Q: The target is a winged helix-turn-helix domain-containing protein from Methylococcaceae, with this sequence: MNKPYQTTAQQREILFSHLLAHHRITTLEARTKLDILHPAGRILELRKDGKNIHTYWTTQETPKGKHRIACYVLLSGGSNE

The starting binder is a nanobody, numbered sequentially along its chain: QVQLVESGGGLVQAGGSLRLSCAASGFTSTYYIMGWYRQAPGKEREFVAAISSRRGGTYYADSVKGRFTISRDNAKNTVYLQMNSLKPEDTAVYYCAVHLFGPGRPTPSNDYWGQGTQVTVSS

How does it sit on the target?

A: It has no reliable placement. Every structure and effect described here comes from computation, not measurement. Each design is built on and compared with the best so far, called the reference.

Q: What do the binder substitutions Y59D/P106L do?

A: Predicted binding is weaker. CDR2 trades an aromatic ring for an acid and CDR3 loses a rigid proline, but neither version docks reliably, so no contacts explain the drop.

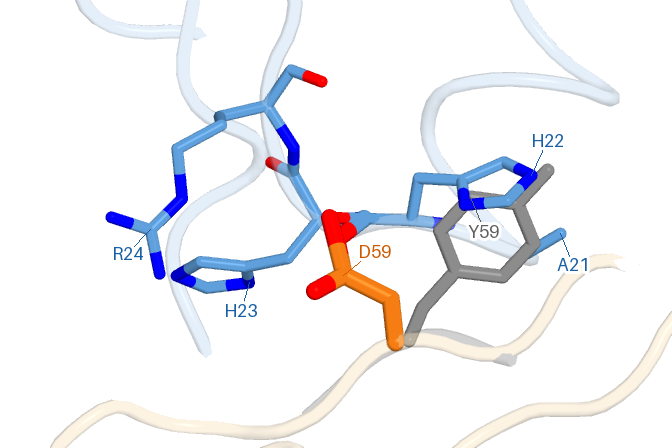
Y59D near target A21, H22, H23 and R24, with the old binder overlaid on the new pose; close-ups show old side chains gray, new ones orange and target residues blue. Here and below, any dashes link polar atoms that lie close in one sampled model; some don't hold up in repeat predictions, and the text doesn't count them.

Q: And H99L/P103I, in CDR3?

A: These also weaken predicted binding. Adding two greasy side chains leaves the placement unresolved.

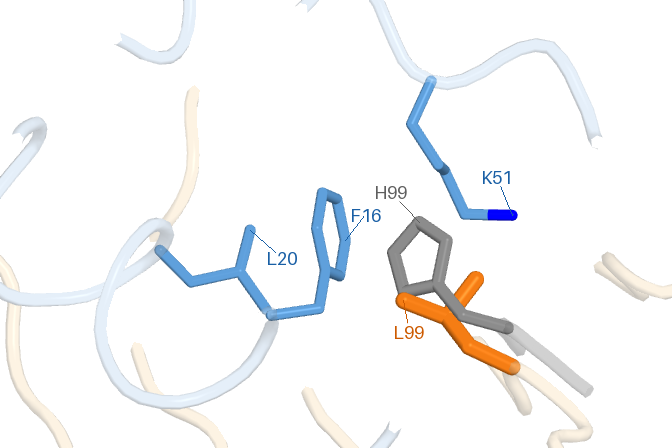
H99L with target F16, L20 and K51.

Q: What about S52Y/Y59I/S109D?

A: The prediction is for weaker binding. CDR2 gains a ring at one site and loses one at another, while CDR3 gains an acid. There is still no dependable interface to interpret.

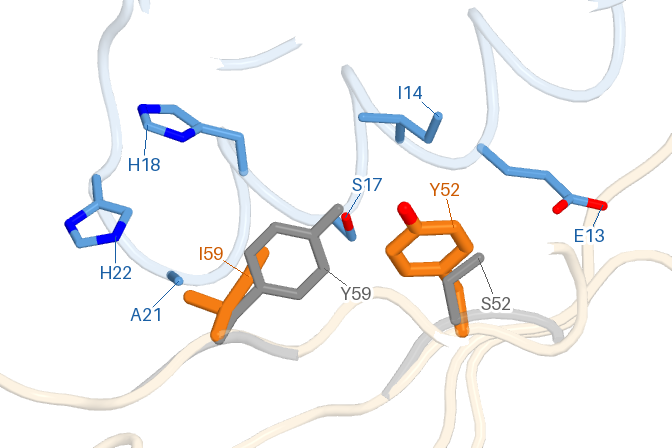
S52Y and Y59I near target E13, I14, S17 and A21, with the old binder overlaid on the new pose.

Q: How does F101G/T107Q/D111S fare?

A: It binds more weakly in the prediction. CDR3 gives up a large hydrophobic group and a charge, but with the pose uncertain, the cause is unclear.

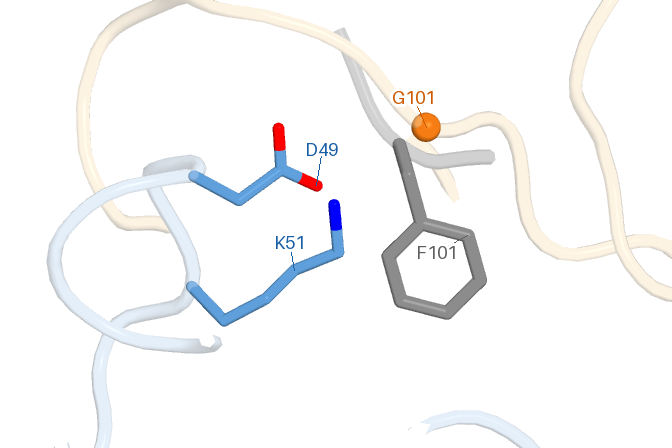
F101G near target D49 and K51, with the old binder overlaid on the new pose.

Q: What happens with S52T/G102D/P108G?

A: Predicted binding is stronger, and this becomes the reference. A defined pose appears, with the binder's T52 in CDR2 resting against E13 on a target helix. In CDR3, D102 grazes target A9 and R12, and G108 brushes K48 and D49 on another helical stretch. Threonine's extra methyl may help packing, and the glycine and proline changes may reshape the loop, but their effects cannot be separated.

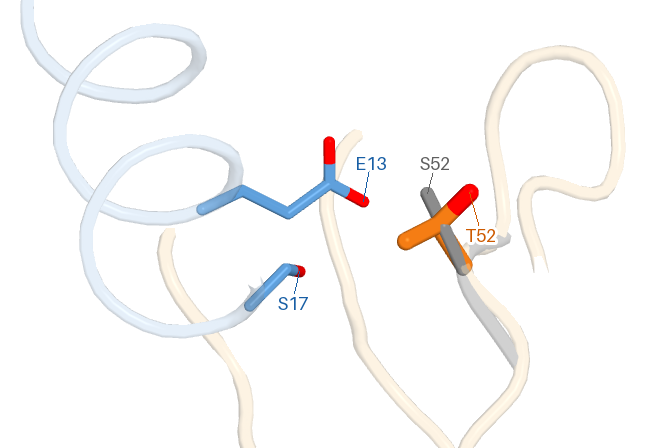
S52T with target E13 and S17.

Q: What does Y31N do in CDR1?

A: It makes predicted binding much weaker. The tyrosine lies against target A9 and Q10, and with asparagine the binder has no settled position. A small polar amide probably cannot replace the ring's broad surface.

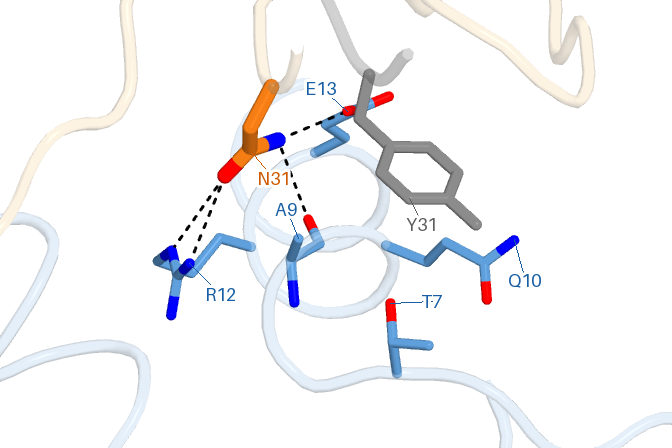
Y31N with target T7, A9, Q10, R12 and E13.

Q: And Y31F/R54P?

A: Predicted binding is much stronger, giving a new reference. F31 keeps the contact with target A9 and Q10, so the hydroxyl seems dispensable. In CDR2, R54 only skims target Q10 and E13, and P54 makes no lasting contact. The binder's S53 loses its hydrogen bonds to E13, while its R55 now lies against E13 and I14 and forms a salt bridge with E13. Proline may position the loop for that pairing, though neither substitution is tested alone.

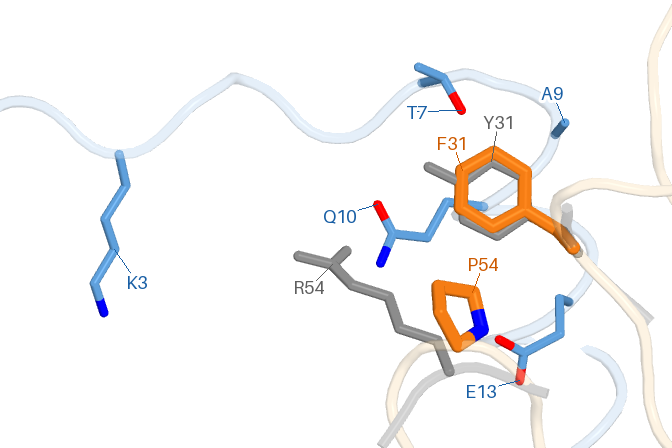
Y31F and R54P with target T7, A9, Q10 and E13.

Q: What follows from R55L/F101Y?

A: Much weaker predicted binding, and an uncertain pose. Leucine cannot make the salt bridge to target E13. In CDR3, F101 nestles among target R12, E13, F16 and L46, with a backbone hydrogen bond to R12, and an added hydroxyl may fit poorly in that partly hydrophobic spot. Either change could be responsible.

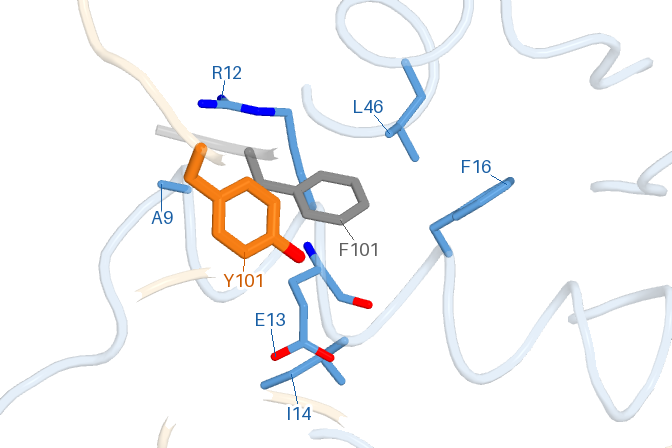
F101Y near target R12, E13, F16 and L46, with the variant overlaid on the earlier design's pose.

Q: What about R55Y by itself?

A: Predicted binding is far weaker, with no reliable docking. Tyrosine offers surface for target I14 but no positive charge for E13. This single substitution points to the arginine as an anchor.

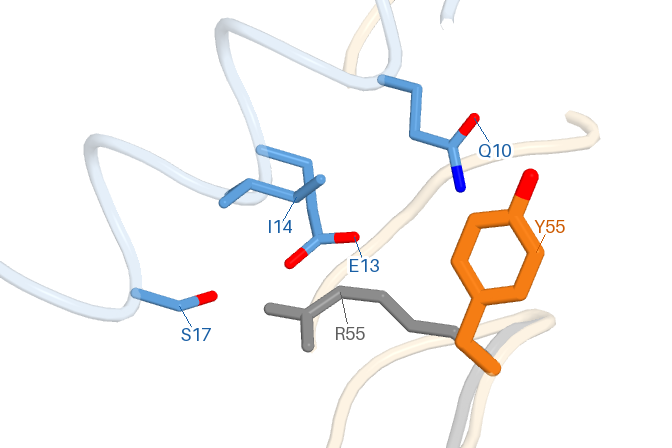
R55Y near target Q10, E13, I14 and S17, with the variant overlaid on the earlier design's pose.

Q: How does I33T/R55G compare?

A: It is predicted to bind much more weakly, and the placement becomes uncertain. I33 in CDR1 sits against target E13 and S17, and threonine is smaller and more polar. Glycine removes the arginine's side chain altogether, which may be enough to explain the result.

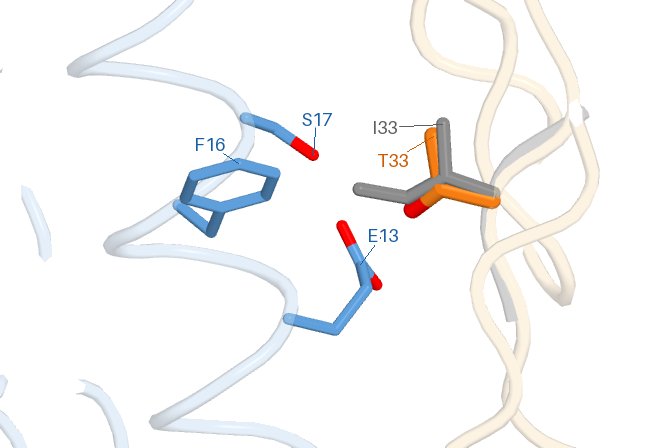
I33T near target E13, F16 and S17, with the variant overlaid on the earlier design's pose.

Q: What does Y59E do?

A: Predicted binding weakens sharply, and the pose is no longer dependable. The binder's Y59 covers target S17 and A21, small residues one helical turn apart. That surface plausibly suits a flat ring better than a flexible acid that is costly to shield from water.

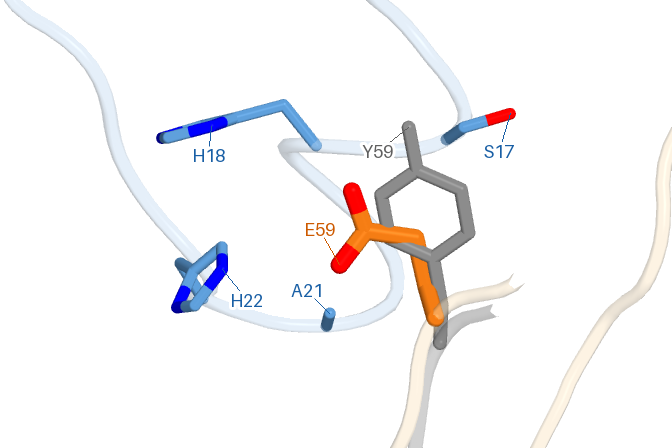
Y59E with target S17, H18, A21 and H22.

Q: And T107Y, in CDR3?

A: It strengthens predicted binding and becomes the reference. Threonine has no consistent contact, whereas tyrosine reaches target K48 and D49, and the binder's G108 gains a backbone hydrogen bond to D49. The ring probably leans on the nonpolar parts of those charged side chains and steadies the loop.

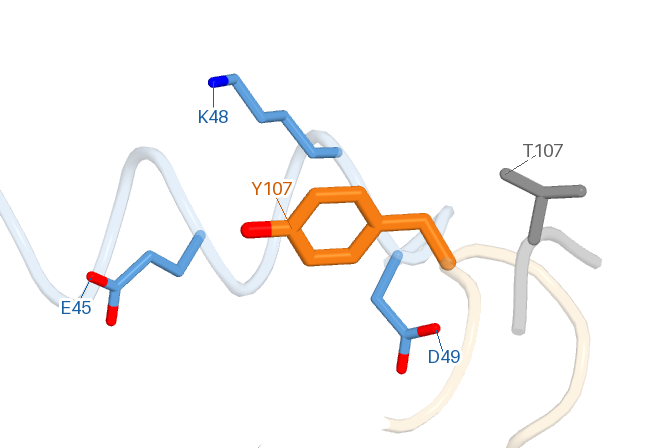
T107Y near target E45, K48 and D49, with the old binder overlaid on the new pose.

Q: What is the effect of F31V/R55K?

A: Binding is much weaker in the prediction. V31 still meets target A9 and Q10 and adds E13, but K55 holds no stable contact, and the binder's N110 stops packing against D49. Lysine keeps the charge yet lacks arginine's reach and flat hydrogen-bonding tip, which may be why the salt bridge goes. The smaller valine could also contribute.

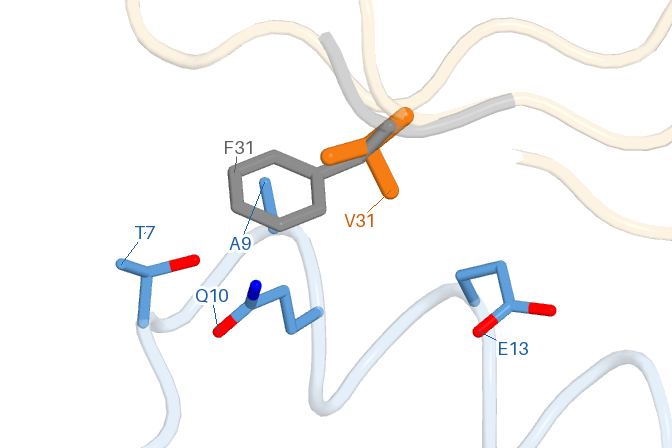
F31V with target T7, A9, Q10 and E13.

Q: What about F101L/P103A?

A: Predicted binding is weaker. L101 keeps the contacts with target R12 and E13 but loses F16 and L46. Where P103 just touches target A9 and R12, A103 makes a backbone hydrogen bond to R12, as does the binder's D102, and its I33 gains contact with F16. However, the binder's Y107 leaves K48 and D49, and G108 loses its hydrogen bond. The new bonds apparently do not make up for these losses.

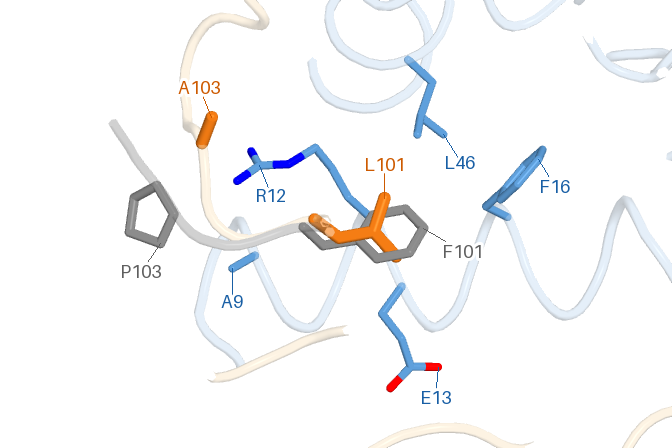
F101L and P103A with target A9, R12, E13, F16 and L46.

Q: How does T52K/R55N/N110H do?

A: It is far weaker in predicted binding and has no settled pose. T52 and R55 both contact target E13, and a lysine at 52 evidently does not rescue the design. In CDR3, histidine replaces an asparagine that packs against and hydrogen-bonds to target D49. Both patches change, so the blame cannot be assigned.

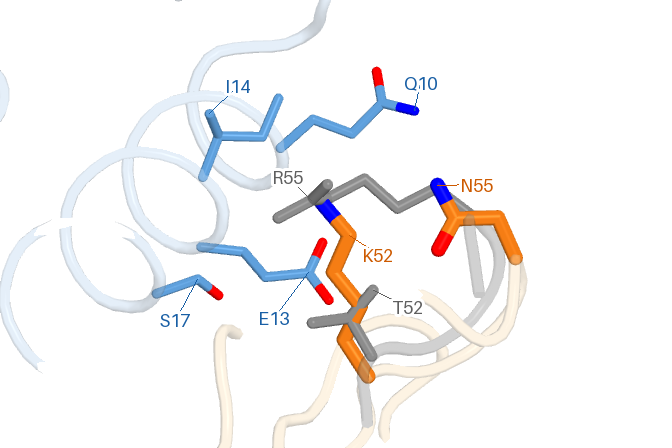
T52K and R55N with target Q10, E13, I14 and S17.

Q: And R55W?

A: Predicted binding is again much weaker, and the docking is unreliable. Tryptophan is large and can donate a hydrogen bond, but it cannot form a salt bridge with target E13. As with tyrosine, bulk seems no substitute for arginine.

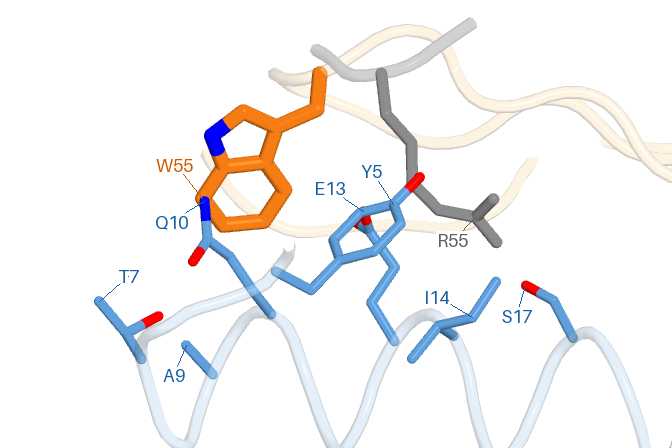
R55W with target Q10, E13, I14 and S17.

Q: What happens with Y59F/P106S/G108Y?

A: The design is predicted to bind much more weakly. F59 still covers target S17 and A21. S106 trades proline's glancing contact with target D49 for a backbone hydrogen bond to R12, and the binder's I33 gains F16. But Y108 only brushes D49, without glycine's backbone hydrogen bond, while the binder's Y107 loses its packing on D49 and R55 its packing on E13. A rearranged CDR3 is a plausible cause, though a role for the missing hydroxyl at 59 cannot be excluded.

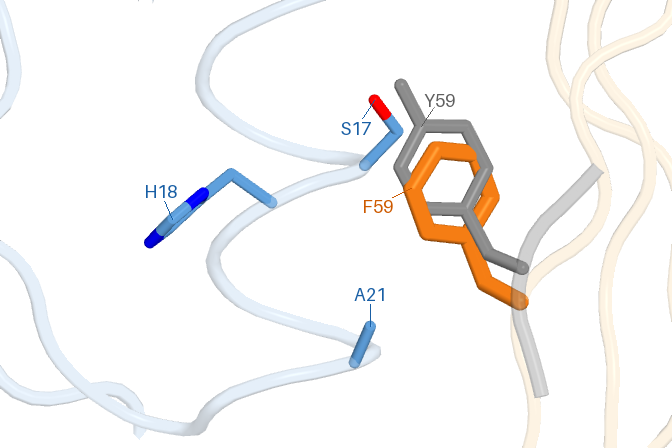
Y59F with target S17, H18 and A21.

Q: Which design is best overall?

A: The one carrying Y31F/S52T/R54P/G102D/T107Y/P108G, which has a well-defined modelled interface and much stronger predicted binding than the start. Its sequence is: QVQLVESGGGLVQAGGSLRLSCAASGFTSTFYIMGWYRQAPGKEREFVAAITSPRGGTYYADSVKGRFTISRDNAKNTVYLQMNSLKPEDTAVYYCAVHLFDPGRPYGSNDYWGQGTQVTVSS

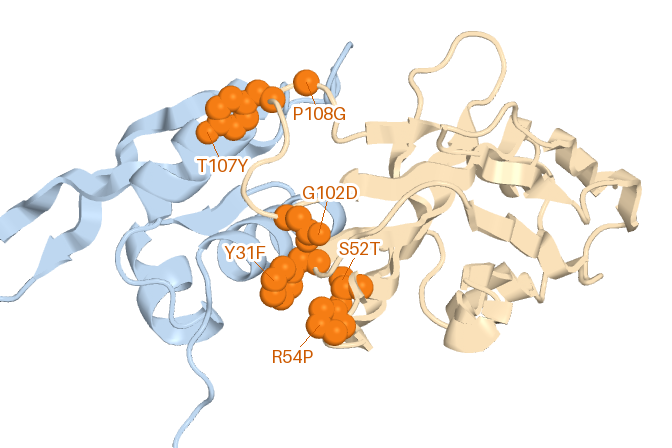
The whole final complex, with the target pale blue, the binder pale orange and side chains that differ from the start as orange spheres.

Q: What does this target want from a binder?

A: The predictions favor covering the helical face from target A9 to A21 while also holding K48 and D49. On that face they favor arginine at binder position 55 to pair with E13, and rings at 31 against A9 and Q10, at 59 over S17 and A21, and at 101 against F16 and L46. The binder's I33 and T52 fill in around E13, and its H99 meets F16. Framework Y37 and F47 cover target L20, while framework E44 hydrogen-bonds to target S76, though these framework positions are never varied.

At the other patch, the predictions favor tyrosine at binder position 107, with G108 and N110 hydrogen-bonding to target D49. The binder's D111 pairs with target K51, despite lying near the like charge of D49.

They disfavor replacing R55, putting a small polar residue at 31 or putting an acid at 59. Shrinking F101 or enlarging G108 also looks risky, although those changes appear only in combinations.